Client: A leucine on one strand of my target sits ringed by hydrophobic side chains from my nanobody. The target is a bacterial gamma carbonic anhydrase family protein.

Target sequence: MILEYKGHRPKIGKNVFIAPTAVVIGKVDVGDNASIWYGSVIRGDRDTITIGENVNIQDNCILHTDPGQPVVIGDGATVGHAAVVHGCTVEKNSLIGIQAVVLNGAVIKEGSVVGSGAVVREGQRVGPFHLVAGVPAKLKKELDKSILRQHAGTTETYRQLAAEHRRIHSPVAGRAQRGEKNRGS

Starting nanobody: EVQLVESGGGLVQPGGSLRLSCAASRFTEKSTLMYWVRQAPGKGLEWVSEILVFSGTTKYPDSVKGRFTISRDNAKNTLYLQMNSLRPEDTAVYYCAAFQIIIRGGGVSLFEYRGQGTLVTVSS

Predicted complex (target, then binder):
Amino acid sequence: MILEYKGHRPKIGKNVFIAPTAVVIGKVDVGDNASIWYGSVIRGDRDTITIGENVNIQDNCILHTDPGQPVVIGDGATVGHAAVVHGCTVEKNSLIGIQAVVLNGAVIKEGSVVGSGAVVREGQRVGPFHLVAGVPAKLKKELDKSILRQHAGTTETYRQLAAEHRRIHSPVAGRAQRGEKNRGS
Amino acid sequence: EVQLVESGGGLVQPGGSLRLSCAASRFTEKSTLMYWVRQAPGKGLEWVSEILVFSGTTKYPDSVKGRFTISRDNAKNTLYLQMNSLRPEDTAVYYCAAFQIIIRGGGVSLFEYRGQGTLVTVSS
Repeated sequence: MILEYKGHRPKIGKNVFIAPTAVVIGKVDVGDNASIWYGSVIRGDRDTITIGENVNIQDNCILHTDPGQPVVIGDGATVGHAAVVHGCTVEKNSLIGIQAVVLNGAVIKEGSVVGSGAVVREGQRVGPFHLVAGVPAKLKKELDKSILRQHAGTTETYRQLAAEHRRIHSPVAGRAQRGEKNRGS
Repeated sequence: EVQLVESGGGLVQPGGSLRLSCAASRFTEKSTLMYWVRQAPGKGLEWVSEILVFSGTTKYPDSVKGRFTISRDNAKNTLYLQMNSLRPEDTAVYYCAAFQIIIRGGGVSLFEYRGQGTLVTVSS
């Protein structure tokens, strides 16, 4: 569902997959070839949410903001199942692991990995090319740039899955059309 | 699964040199960091060198900096530790180790591997 809030409607790029059960509302920009998976909530009602190109926001993720605390997700980033990304910056080609939490003002710099289940504190700066894990998240290792090949593998997998899942839901006849795109593939 | 086998340990006089080798069964694209640690008698593990596999960047603690050099030979899947100006306090079992990260979808799996070790004794 793509919803307007107080005159702000999400802007959706080319070849974007948005699952039927995902909610995208308000001041949200979604870059080309991104995918937003089932049950995810992306709520740009207190500040902006910017999602880069080729990003995958996996199932049941929550992206939300506070005033002065926008969400920025850089190109090629992965936000793993059930992650919470709140008022923070995730730079390009980074991975937020399954069930990780990233809090207001945090910065996940390029190529970094937040381990599954980790909690990144408010204002914490991670990276570039760091693995952090645990509660609270702490530096575990510096990463070899070869990690970018694994990130690219994930991004390509989700691009292919998005094409397949888009076909399942296309055409979406009868959907309410007030400001929402009808997402045919 | 990565298997690591160290060799090259032995008895050496103070001021001498040794070169340790670590043969890895497969260590290339899935290992992001390789390193050496040592355990002196009655002590815990002490990190003594590391190398980032892709960039080749190396790091050393002050206790060995300038004396030890970590290197690798990609063609032979082998990690080396060149130890110069050896001191009695360098006496330890030396272990080769690797840290592997595997990303599958949004999942992150972390694996650490350590060999059986090779004994280095520095004594007159």

Consultant: That leucine is L131, and the nanobody's CDR3 surrounds it with F99, I101 and L110. Nearby, CDR1 and CDR2 meet the target's charged stretch around K141, E142 and D144. Numbering runs sequentially along each chain, with no antibody scheme. All the structures and binding effects we discuss are computed, and none is measured.

Client: What does E29R+G106R do to the starting design?

Consultant: Predicted affinity falls. In the parent, E29 of CDR1 only grazes target S146 and R149, while G106 of CDR3 makes a backbone-to-backbone hydrogen bond with target I98. The variant has no reliable pose. A bulky arginine may disturb that close backbone approach, but the effects of the two substitutions cannot be separated.

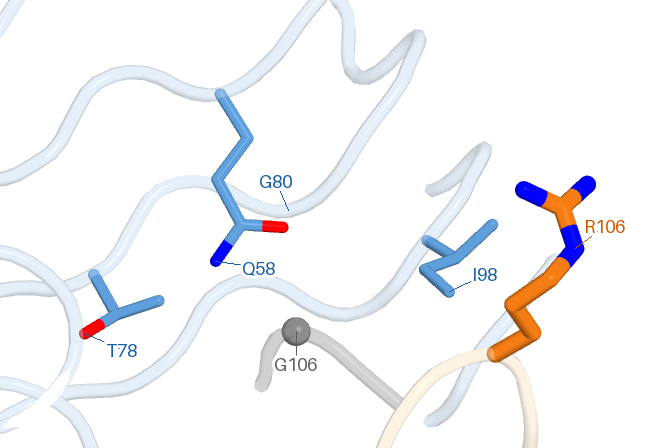
G106R, laid onto the parent's pose near target Q58, T78, G80 and I98, with the old side chain gray, the new one orange and target residues blue. The close-ups each come from a single predicted structure, whose polar contacts are dashed; a bond that most other predictions lack is treated as absent in the text.

Client: How about F54A, in CDR2?

Consultant: It is predicted to be harmful. The parent's F54 lies against target D144 and S146, where a loop leads into a helix, and its backbone bonds to D144. With alanine, the nanobody cannot be placed with confidence. Losing the ring without gaining another interaction may cost this parent too much.

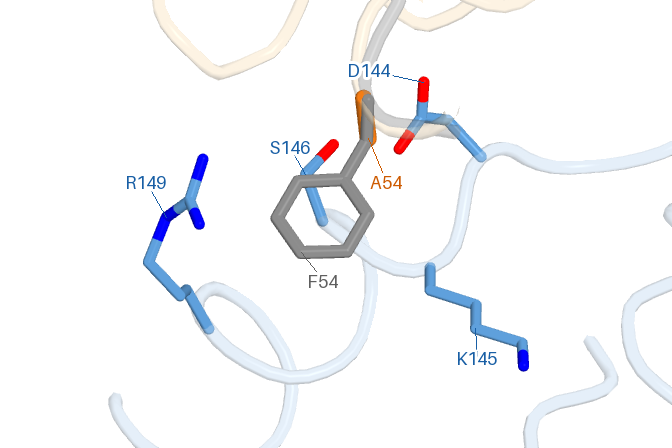
F54A, overlaid on the parent's pose beside target D144, K145, S146 and R149.

Client: And G105E, in CDR3?

Consultant: This design is expected to be a weaker binder. The glycine's backbone hydrogen-bonds to T154 on the target helix. The glutamate variant gives no trustworthy pose, so there are no new contacts to explain the loss.

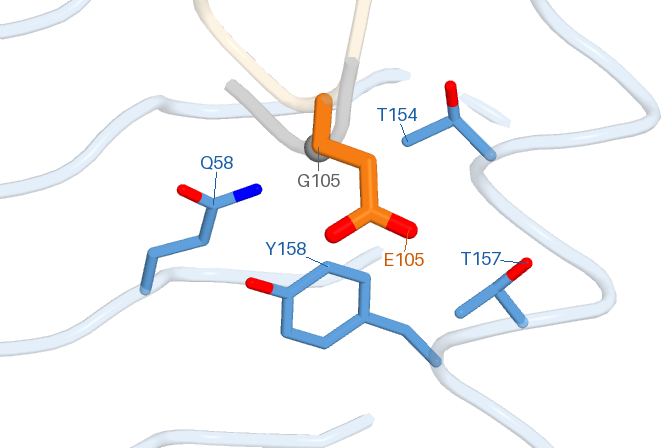
G105E with target Q58, T154, T157 and Y158.

Client: What happens with I103V?

Consultant: Predicted binding is weaker. I103 of CDR3 nestles against target L95, I147 and Q150, with a backbone hydrogen bond to Q150. Valine is one carbon smaller and may fill that largely hydrophobic space less well, though its pose is too uncertain to show this. The starting design remains the parent.

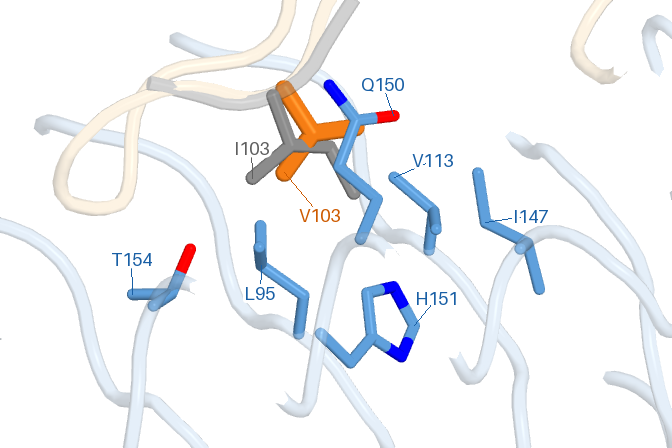
I103V among target L95, V113, I147, Q150, H151 and T154.

Client: What about K30G, in CDR1?

Consultant: Predicted affinity rises, and this becomes the parent. The lysine has no stable partner, and the glycine merely brushes target Q150. The gains appear elsewhere: binder S31 hydrogen-bonds to target S146, and binder L52 rests against target D144. Dropping a long, charged side chain, or freeing the backbone, may let the neighboring loops settle.

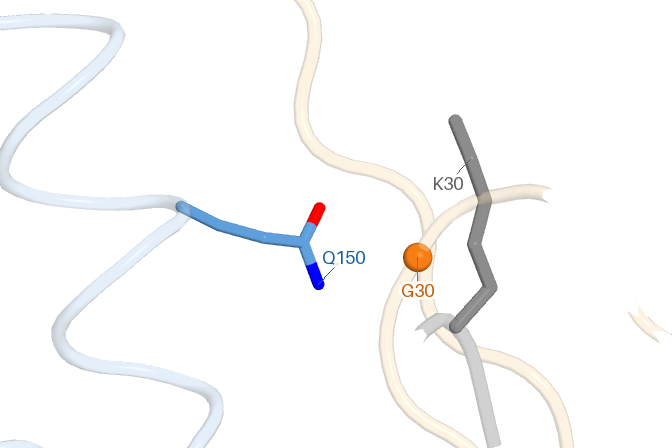
K30G near target Q150.

Client: How does L33Y+L110F compare with that?

Consultant: It is superior by the score, so both substitutions carry forward. In CDR1, L33 contacts target K141, whereas tyrosine also covers L143 and D144 and hydrogen-bonds to the D144 backbone. In CDR3, F110 keeps the leucine's contact with target L131 and extends to A133 and K140. Binder E50 also gains a salt bridge to target K141. In exchange, binder S31 and F54 lose their contacts with target S146, and binder S55 loses a backbone hydrogen bond to target D144. Broad rings plausibly suit this surface of leucines and lysine stems, but neither substitution can take the credit alone.

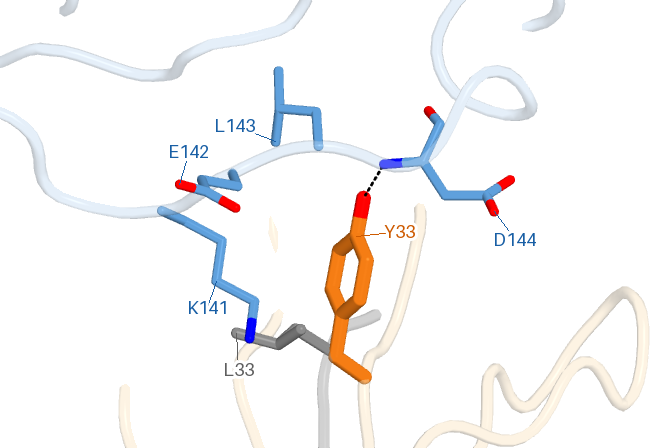
L33Y beside target K141, E142, L143 and D144.

Client: What comes of I101V+G105S?

Consultant: Predicted affinity is about level, and the parent stays. Valine keeps the backbone bond to target Q150 but gives up the isoleucine's packing against L131, L143 and I147. At binder position 105, the backbone bond shifts from target T154 to Q58. Binder S31 and F54 regain target S146, which may offset the lost packing.

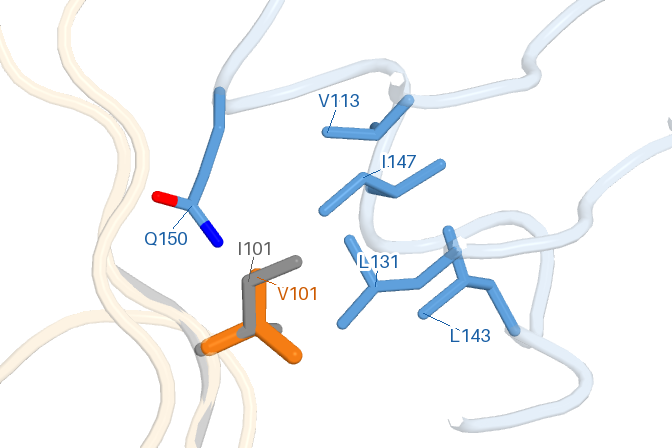
I101V with target V113, L131, L143, I147 and Q150.

Client: And F99W+G105L?

Consultant: That pair is inferior by the score. Tryptophan retains the phenylalanine's contacts with target L131 and K141 and adds K140. Leucine trades the glycine's backbone bond to target T154 for one to Q58, and lies against T154, T157 and Y158. The added contacts do not explain the decline, and either substitution could be responsible.

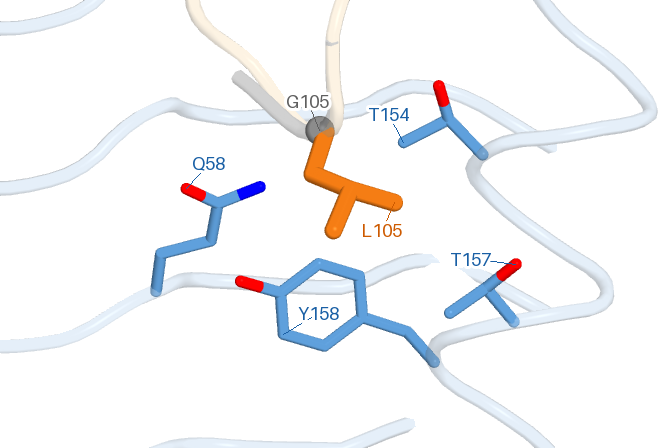
G105L among target Q58, T154, T157 and Y158.

Client: What does E112F do in CDR3?

Consultant: It is predicted to be harmless, but brings no gain and is not kept. The glutamate forms a salt bridge with target K140, while phenylalanine finds no lasting contact. Binder S31 and F54 again recover target S146. Either that compensates, or the salt bridge contributes little, as is common for charge pairs exposed to water.

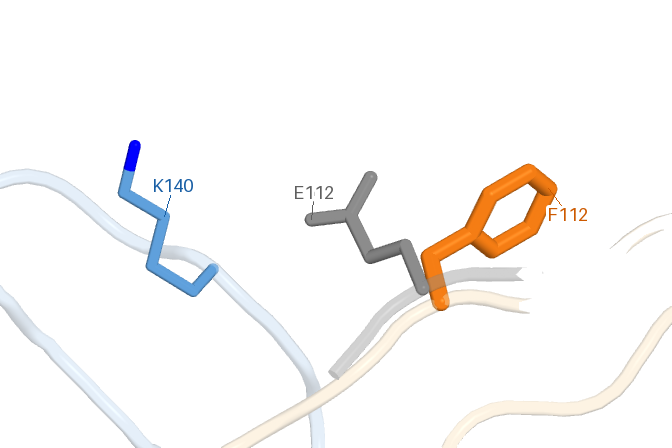
E112F near target K140.

Client: How does L52A fare in CDR2?

Consultant: This substitution is predicted to be helpful, and it joins the parent. Alanine touches target D144 as leucine does, and binder S55 gains a hydrogen bond to that aspartate. A large hydrophobic group is a poor neighbor for a carboxylate, so trimming it may let a polar partner approach.

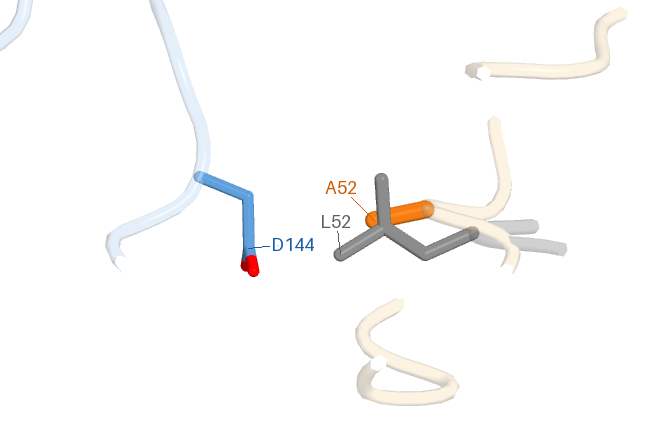
L52A beside target D144.

Client: What about I101T on that parent?

Consultant: Predicted affinity falls. Isoleucine presses against target L131 and bonds through its backbone to Q150, whereas threonine only skims L131 and L143. Binder S31 also loses its hydrogen bond to target Q150, although binder F99 picks up target K140. Since the similarly sized valine is tolerated in I101V+G105S, the likely trouble is a hydroxyl facing a hydrophobic patch.

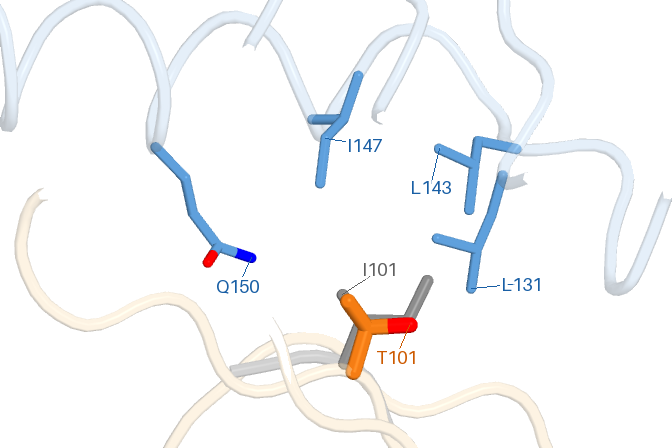
I101T with target L131, L143, I147 and Q150.

Client: And G30N+F54S?

Consultant: Predicted binding is essentially unchanged, so the parent stands. Asparagine, like glycine, hardly reaches target Q150. Serine replaces the ring's packing against target S146 and R149 with a hydrogen bond to S146. Binder F99 gains target K140, while binder I101 and I103 lose their hold on target Q150. The new hydrogen bond may explain why serine is tolerated where alanine is not, but the different parent and the accompanying substitution blur that comparison.

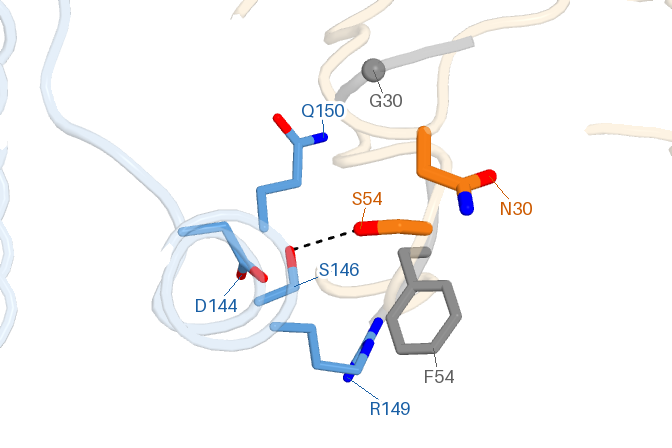
F54S and G30N near target D144, S146, R149 and Q150.

Client: What is the result for F54W+I101V?

Consultant: By the score it roughly ties with the parent, and neither substitution is kept. Tryptophan covers target S146 and R149 just as phenylalanine does, so the larger ring reaches nothing new. Valine loses contact with target L131 but preserves the backbone bond to Q150.

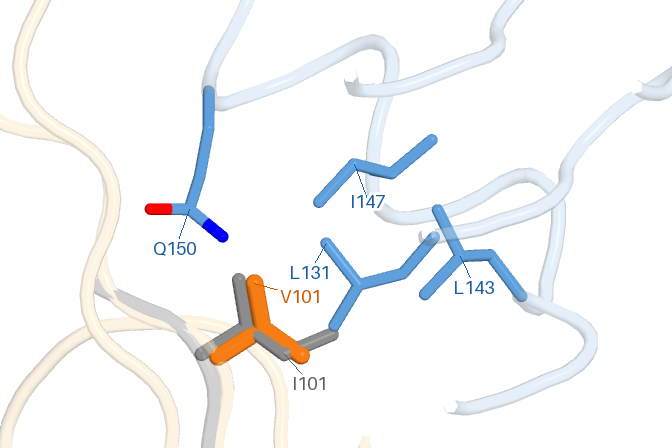
I101V beside target L131, L143, I147 and Q150.

Client: How about S31L, in CDR1?

Consultant: It is expected to bind about as well as the parent, which stays. The serine's hydrogen bond to target Q150 gives way to leucine packing along S146, I147 and Q150 of the helix. Binder Y33 gains a hydrogen bond to target D144, but binder I101 and I103 lose their contacts with target Q150. The gains and losses appear to cancel.

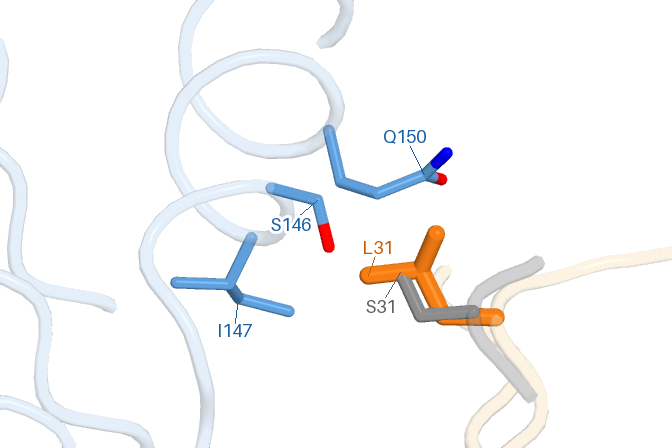
S31L with target S146, I147 and Q150.

Client: What does G105H do?

Consultant: Predicted affinity holds steady, and the parent keeps its glycine. Histidine gives up the backbone bond to target T154 and leans on T157 instead, apparently an even exchange. So there seems to be room for a sizable side chain here.

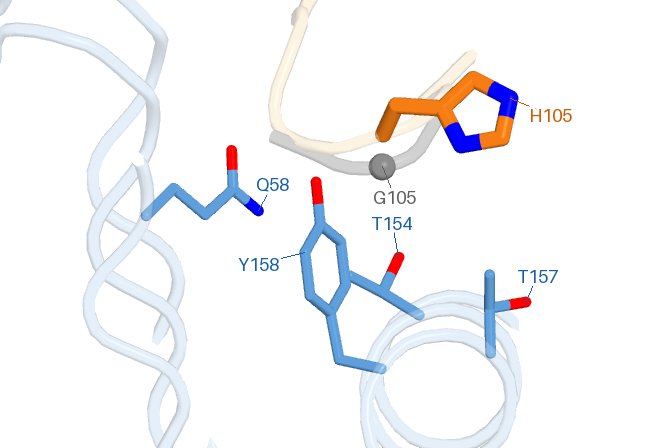
G105H among target Q58, T154, T157 and Y158.

Client: And G105D?

Consultant: It is predicted to be harmless, with no advantage over the parent. In place of the glycine's bond to target T154, aspartate hydrogen-bonds to target H81 and Y158 and sits against the Y158 ring. Those bonds may just repay the cost of stripping water from a carboxylate. Negative charge alone is therefore unlikely to explain G105E, which has a longer side chain and a different parent.

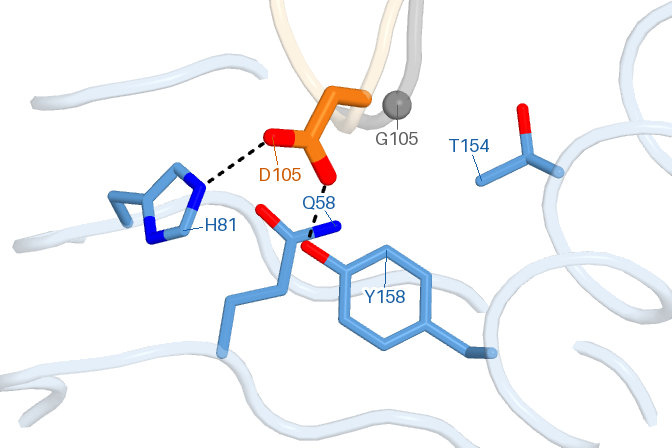
G105D with target Q58, H81, T154 and Y158.

Client: Which design comes out best overall?

Consultant: The one carrying K30G+L33Y+L52A+L110F. It is expected to be a far stronger binder than the start, and its interface is modelled with confidence.

Its sequence: EVQLVESGGGLVQPGGSLRLSCAASRFTEGSTYMYWVRQAPGKGLEWVSEIAVFSGTTKYPDSVKGRFTISRDNAKNTLYLQMNSLRPEDTAVYYCAAFQIIIRGGGVSFFEYRGQGTLVTVSS

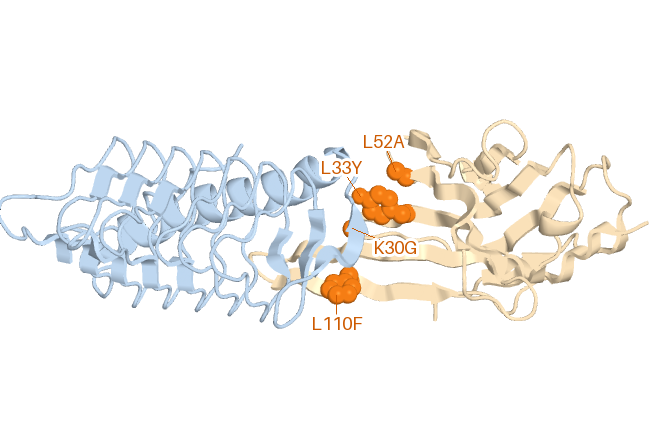
The whole final complex, with the target pale blue, the binder pale orange and the side chains that differ from the start as orange spheres.

Client: So what does this target want from a binder?

Consultant: The predictions favor hydrophobic cover from CDR3: binder F99, I101 and F110 around target L131, binder V108 on target V113 and G115, and binder I103 against target L95, I147 and Q150. That loop's backbone adds hydrogen bonds to target I98, S116, Q150 and T154.

Along the charged stretch, they favor binder Y33 lying across target K141, L143 and D144, with binder E50 and K59 pairing with target K141 and E142 respectively. Beside target D144, a small residue at binder position 52 and a hydrogen-bonding S55 suit the site. Binder position 30 needs no long side chain, while position 54 seems to need either a ring or a hydrogen bond to engage target S146.

On the binder, the predictions argue against shortening I103, making position 101 polar, or introducing E29R+G106R or F99W+G105L. The same goes for F54A and G105E, at least in the starting design. Position 105 accepts several side chains, but none of those tried is predicted to improve on glycine, even when it touches more of the target.